# A helical minibinder against a Marinobacter Inovirus Gp2 family protein

The target was an Inovirus Gp2 family protein from Marinobacter, or possibly one domain of it.

Target sequence: MEPLTMTNPYNMPLTTEGMFKSMPLLPKHGPYIESYLERIEGTINQAAINHPHSIAIRIDLRLPCWYDWRNEAGRPLFNRFIDSLKAKIKAYGKSLSRQGKRFHPTKVGFIWCREFTNPNYPHYHCILFFNKQTFRGLGELGIGSTGLYGMISGAWCSALNCGQIEGDGLIHIPQNCLYHLRQGEPYDDLFKRASYLAKQSSKVWGLASHNFGTSRR

Starting binder, 70 residues: NKLEELKEIKIRVQNIMKGVVDIFRVLIPNGDGVTAAELKKLFLYIARRYNHLLNIIDSLIDKEEEKEDQ

This is the structural model for those sequences.
Amino acid sequence: MEPLTMTNPYNMPLTTEGMFKSMPLLPKHGPYIESYLERIEGTINQAAINHPHSIAIRIDLRLPCWYDWRNEAGRPLFNRFIDSLKAKIKAYGKSLSRQGKRFHPTKVGFIWCREFTNPNYPHYHCILFFNKQTFRGLGELGIGSTGLYGMISGAWCSALNCGQIEGDGLIHIPQNCLYHLRQGEPYDDLFKRASYLAKQSSKVWGLASHNFGTSRR
Amino acid sequence: NKLEELKEIKIRVQNIMKGVVDIFRVLIPNGDGVTAAELKKLFLYIARRYNHLLNIIDSLIDKEEEKEDQ
Repeated sequence: MEPLTMTNPYNMPLTTEGMFKSMPLLPKHGPYIESYLERIEGTINQAAINHPHSIAIRIDLRLPCWYDWRNEAGRPLFNRFIDSLKAKIKAYGKSLSRQGKRFHPTKVGFIWCREFTNPNYPHYHCILFFNKQTFRGLGELGIGSTGLYGMISGAWCSALNCGQIEGDGLIHIPQNCLYHLRQGEPYDDLFKRASYLAKQSSKVWGLASHNFGTSRR
Repeated sequence: NKLEELKEIKIRVQNIMKGVVDIFRVLIPNGDGVTAAELKKLFLYIARRYNHLLNIIDSLIDKEEEKEDQ
């Protein structure tokens, strides 16, 4: 088995420049993996096509202290999370329909990366995209939330196969986490925030699992 | 060098919790004992406090990173 490394052994092109296609990058976290920046750009462009007005939400997802992240059997963790989140949104839409309320459909866009500040405990940074007509933001935070935060938290717990008490506190919400994305408008601030996910530092190589991913459509 | 100190504190807290997890795995038997149930309850209480402490530390790390990005 090849040893784990924090060095990019595949010679993926990096940039140390402060800009990507005239959009600013965060100045202190370079170098950035150029192909990851291209995928981030592509996903934001797709989100802007999918809905006239989207929200993008920047969050962090942690693993429980007992979770064996080295066990790679089955479907990847982040994929299980997204599948569960989509299912919870579908159930929410059915609930609104039973109440006689209009449900505005949404695609679920995403950008994620996995990083290892502590080699024993990787964590996920992600950005989730939703139709603004479906969700205006996270709603109430914490245990008992019935809004978007509750759906996200429930989906993470479901993917981890844990209860909501057990999973309480695993989601970190950074300040200024909400961005608006309108079709045809520049998104420099969102891209700058998202560039953090493309930094080379703290990514681990040589695992079968990926350290980065994006929604395709 | 506050950012590096905060990151080191986070690593130390996480590694202490790894030790706690390892101890509880030895103490919690495979079976339906009242003692096993009480130990699981205590472990979950500790884990929740730990998760919330990490959120505080991550917020402090975020603040220091924002200063560096300006």

The site consisted mostly of loops. The binder's first helix lay against target C65, W66, N118 and Y121. Its second ran past target I165, D168, R62 and H172 and ended beside the loop from L26 to H29.

All structures and outcomes were computed rather than measured, with each verdict resting on how a predicted interface scored. Every variant was made from the best design so far, called the template, and replaced it only by scoring above it.

## The W66 edge and the D168 loop

R25K shortened a first-helix arginine that hydrogen-bonded to the backbone of target W66. The variant scored level with the template. Lysine made no steady contact, suggesting that the bond contributed little.

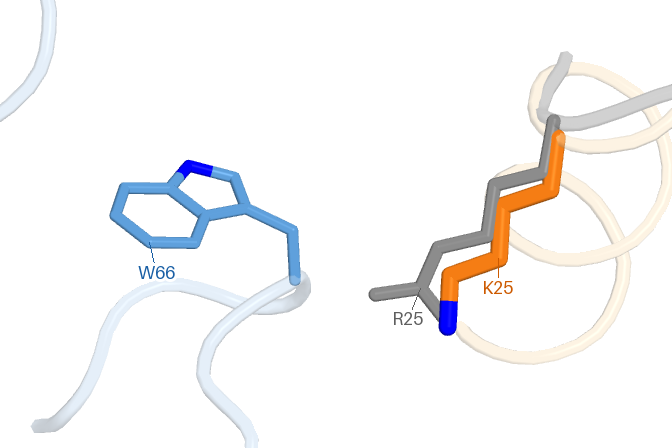
R25K beside target W66, with the old side chain in gray, the new one in orange and target residues in blue. These views use one predicted model apiece and draw its polar contacts as dashes; a bond that most other predictions lack is treated as absent in the text.

In the second helix, R48E replaced an arginine that rested on target I165 and formed a salt bridge with D168. It scored below the template. Both contacts disappeared, and the glutamate sat close to D168, where repulsion probably added to the cost.

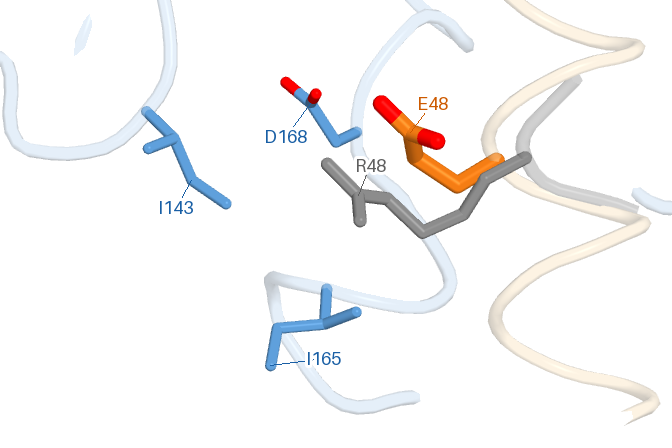
R48E with target I143, I165 and D168.

R25Q exchanged the arginine bonded to target W66 for a neutral amide. This variant scored above the template and took its place. Like lysine, glutamine had no lasting contact, so the contacts did not explain the gain. Removing the positive charge, which lysine had kept, may have helped.

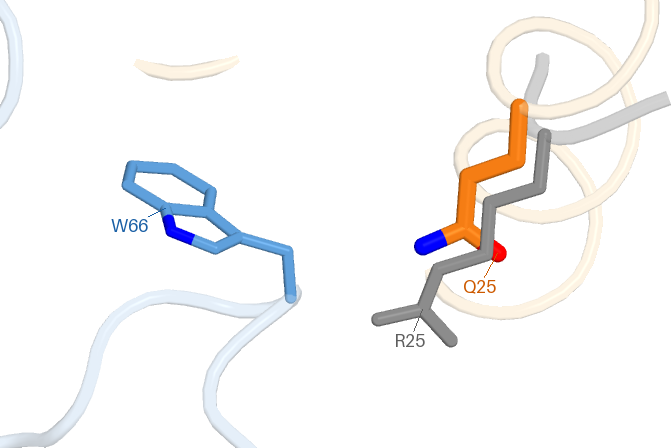
R25Q beside target W66.

## The L26–H29 loop

Binder D69 lay against target L26 and P27 and hydrogen-bonded to H29. With D69L, the design scored above the template, and the substitution was carried forward. Leucine gave up the bond but stayed on L26 and P27, whose nonpolar side chains plausibly suited it.

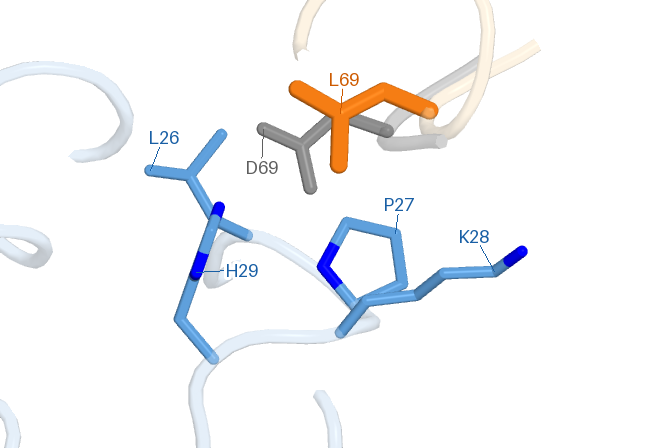
D69L against target L26, P27, K28 and H29.

## Along the two helices

I11V, R48E and E68I were made together. In the template, binder I11 touched target T117, R48 engaged I165 and D168, and E68 grazed K28. The combination scored far below the template. Valine contacted target T117 and N118 and isoleucine met K28, but the glutamate lost the salt bridge and only brushed I165. R48E had been harmful alone and probably contributed, though the share of the other two was unresolved.

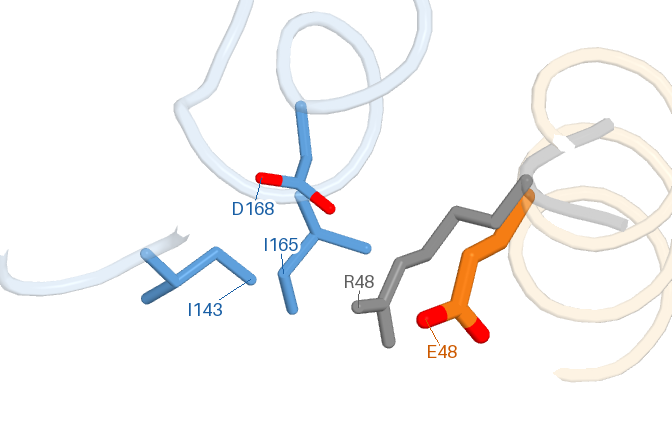
R48E in the triple variant, with target I143, I165 and D168.

Another variant combined M17I, H52F and D58N. Binder M17 had touched target C65, H52 had hydrogen-bonded to D168, and D58 had formed a salt bridge with R62 while resting on H172. The score fell below the template's. Isoleucine reached target C65 and Y121, phenylalanine lay on D168 without bonding, and asparagine kept only H172. Binder N15 also lost its bond to target N118. The missing salt bridge was a plausible cause, but no variant isolated it.

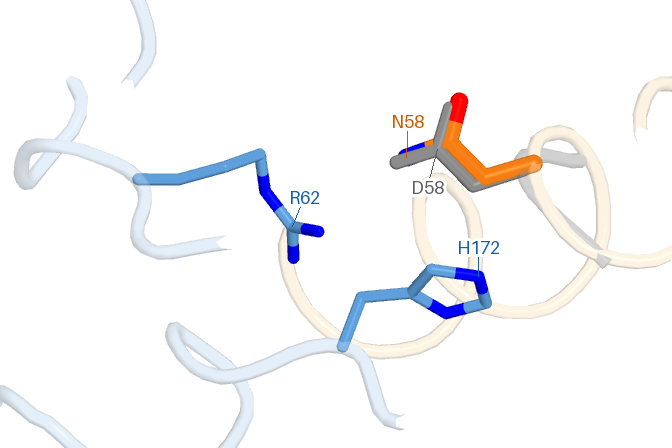
D58N with target R62 and H172.

K63E reversed the charge of a second-helix lysine that made only glancing contact with target Q175. It scored far below the template. The binder could no longer be placed reliably, leaving no new contacts to interpret. Another acid beside binder D62 may have upset the local charge balance.

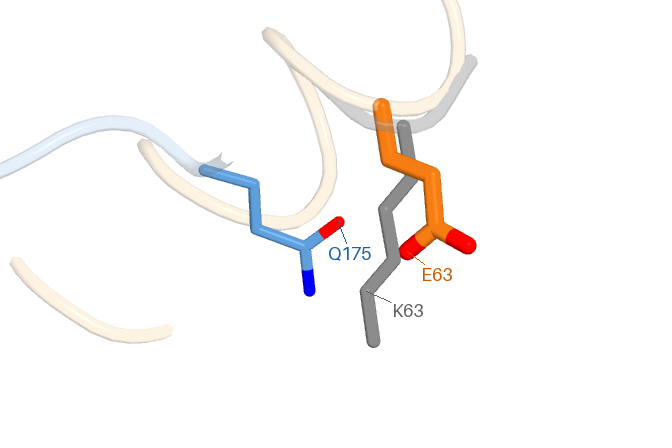
K63E near target Q175, with the variant laid onto the template's pose.

## Around C65, H172 and N118

F43M replaced a second-helix aromatic ring that sat against target C65 and W66. The score was about unchanged. Methionine found no steady partner, and binder Y50 left target C65, so these contacts appeared dispensable.

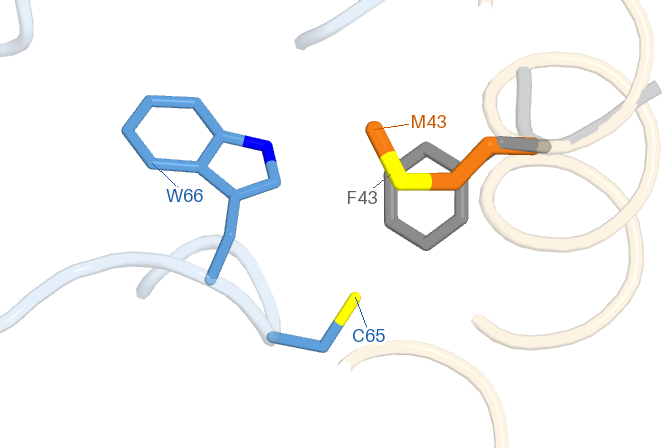
F43M beside target C65 and W66.

D62E lengthened a binder acid that hydrogen-bonded to target H172. This variant scored on a par with the template. Glutamate kept the bond and added packing against target H172 and P174, but lay near the acidic D60, while binder L69 slipped off target L26. Gains and losses may have cancelled.

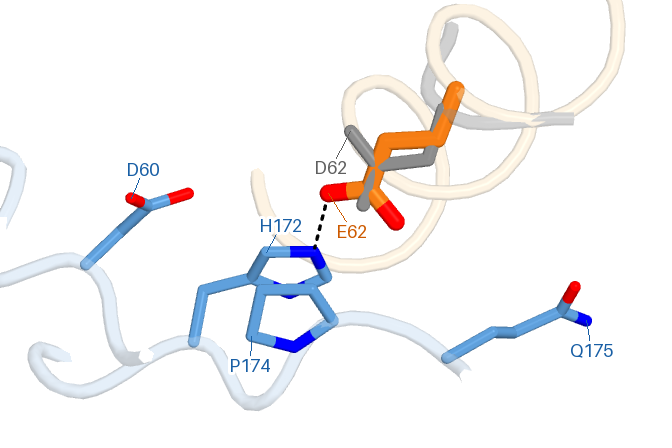
D62E among target D60, H172, P174 and Q175.

On the first helix, Q14F replaced a glutamine that hydrogen-bonded to target N118 and leaned on Y121. The result scored below the template. The ring touched target C65, P119 and Y121, but neither it nor binder N15 bonded to N118, and binder V21 and F43 lost some packing. The new nonpolar contact apparently did not repay those losses.

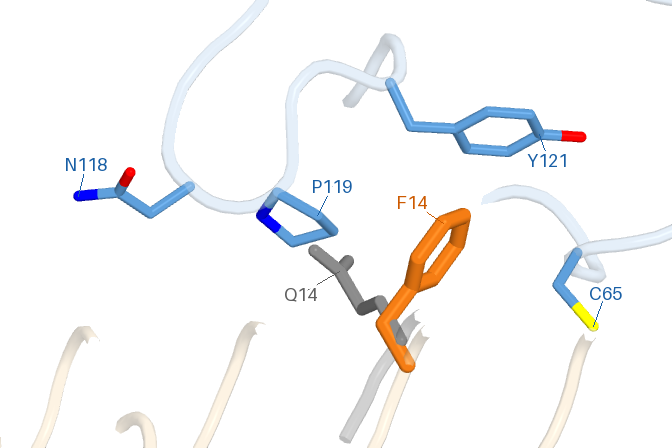
Q14F with target C65, N118, P119 and Y121.

V21F enlarged a first-helix valine that touched target C65. Variant and template scored alike. Phenylalanine reached W66 as well, but binder Y50 lost its contact with C65, perhaps trading one patch of packing for another.

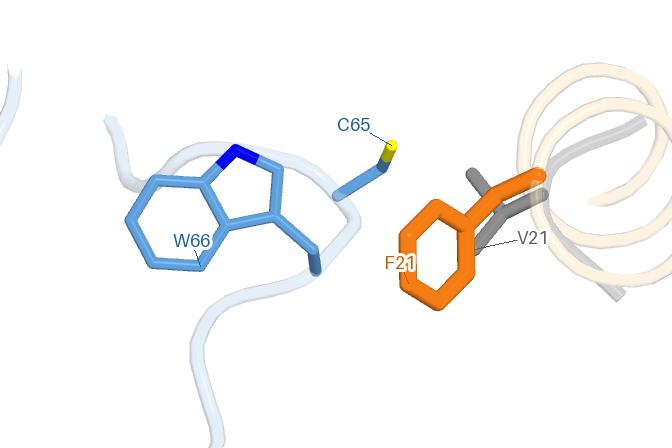
V21F against target C65 and W66.

## From the connecting loop to the binder's tip

V34K, Y50R and K63E all fell in the second helix. Binder V34 had no steady partner, Y50 rested on target C65, and K63 skimmed Q175. Together they scored below the template. Arginine kept C65 and bonded to the backbone of target L63, but approached the positive R62; K34 and E63 made no stable contact. Binder Q14 and N15 lost their bonds to target N118, as did N51 to R62. The drop was smaller than with K63E alone, possibly because the added positive charges partly offset it.

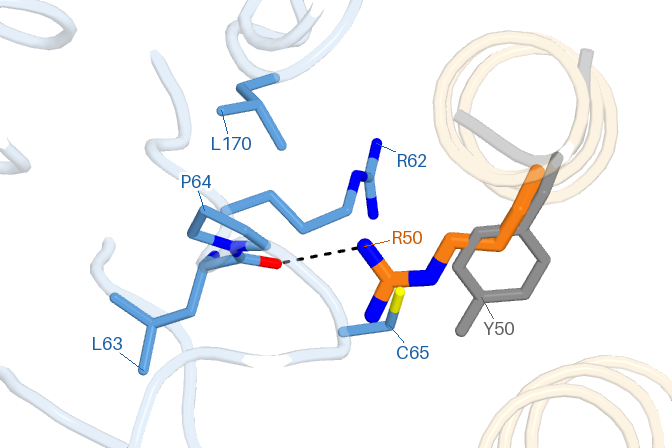
Y50R among target R62, L63, P64, C65 and L170.

G31A, in the connecting loop, was combined with A37E and L69D. Neither G31 nor A37 had steady contact with the target, while L69 lay on target L26 and P27. The variant scored above the template, and all three substitutions were kept. The restored aspartate retained that packing and regained its bond to target H29, while A31 and E37 stayed off the interface. Since leucine had outscored aspartate as a single substitution, the gain probably involved G31A, A37E or both, perhaps through the binder's own fold.

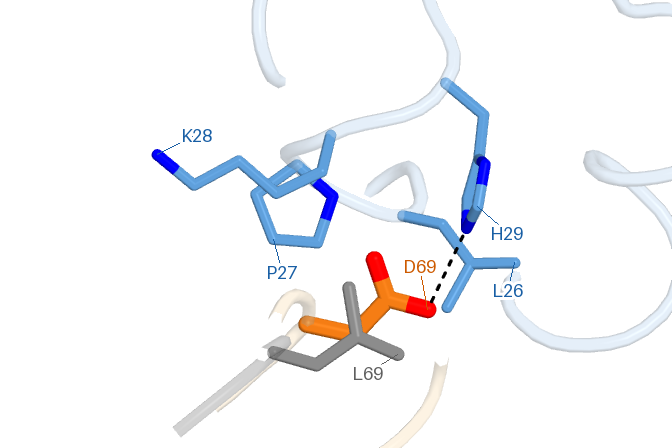
L69D against target L26, P27, K28 and H29.

## The polar contacts at N118, R62 and D168

I11Q, N55V and D62K altered both helices. Binder I11 had touched target T117 and N118, N55 had hydrogen-bonded to R62 and the G169 backbone, and D62 had bonded to H172. This set scored far below the template. The prediction gave no dependable binding arrangement. Valine could not have made asparagine's side-chain bonds, but any of the three substitutions might have been responsible.

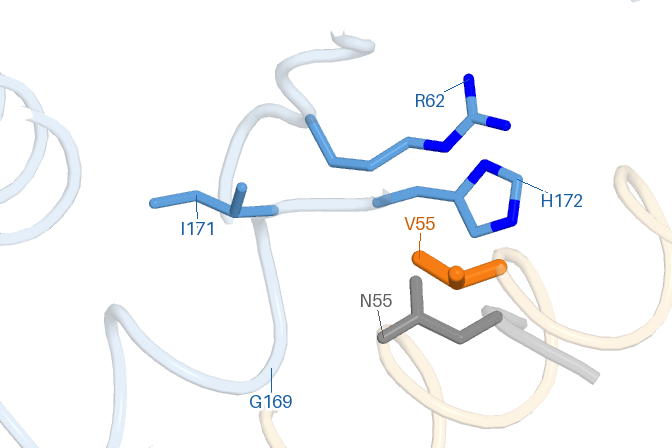
N55V with target R62, G169, I171 and H172.

H52R replaced a histidine that bonded to target D168 and lay against G169. It scored about even with the template and was not kept. Despite the nearby acid, arginine formed no steady contact, and binder N55 lost its packing on target H172. The histidine's bond therefore seemed inessential.

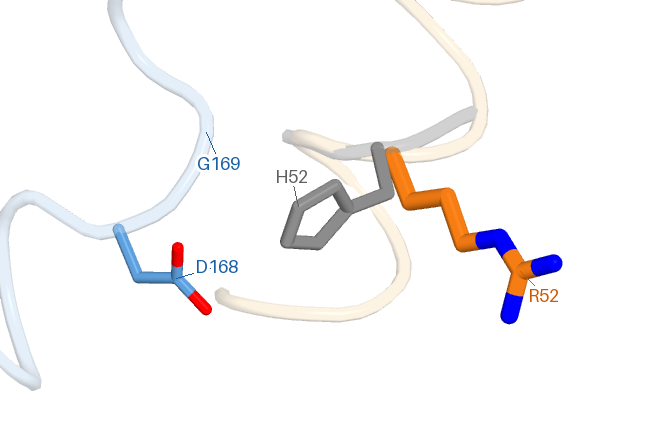
H52R beside target D168 and G169.

## The whole interface

The best design carried R25Q, G31A and A37E and scored far above the start, with a confidently predicted interface. None of the three substituted residues steadily touched the target, so direct contacts did not account for the advantage.

Best design: NKLEELKEIKIRVQNIMKGVVDIFQVLIPNADGVTAEELKKLFLYIARRYNHLLNIIDSLIDKEEEKEDQ

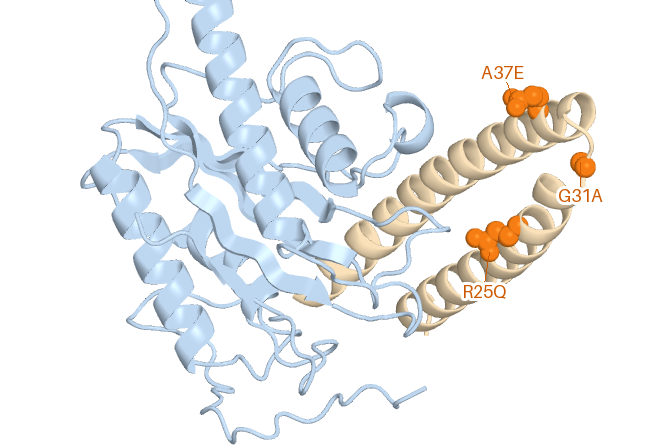
The final complex, with the target in pale blue, the binder in pale orange and side chains that differ from the start as orange spheres.

The predictions favored a largely polar second helix, most clearly an arginine at binder position 48 facing target D168. They also retained N51 and N55 for bonds to target R62 and the D168–G169 backbone, and acids at 58 and 62 facing R62 and H172, although none of those bonds was tested in isolation. On the first helix, they favored amides at 14 and 15 bonding to target N118, with nonpolar side chains at 11, 17 and 21 and neutral glutamine at 25.

Binder positions 21, 43 and 52 tolerated the alternatives tried, and both leucine and aspartate served at 69. The predictions disfavored glutamate at 48 or 63, phenylalanine at 14, and combinations that removed the hydrogen-bonding or acidic groups facing target R62.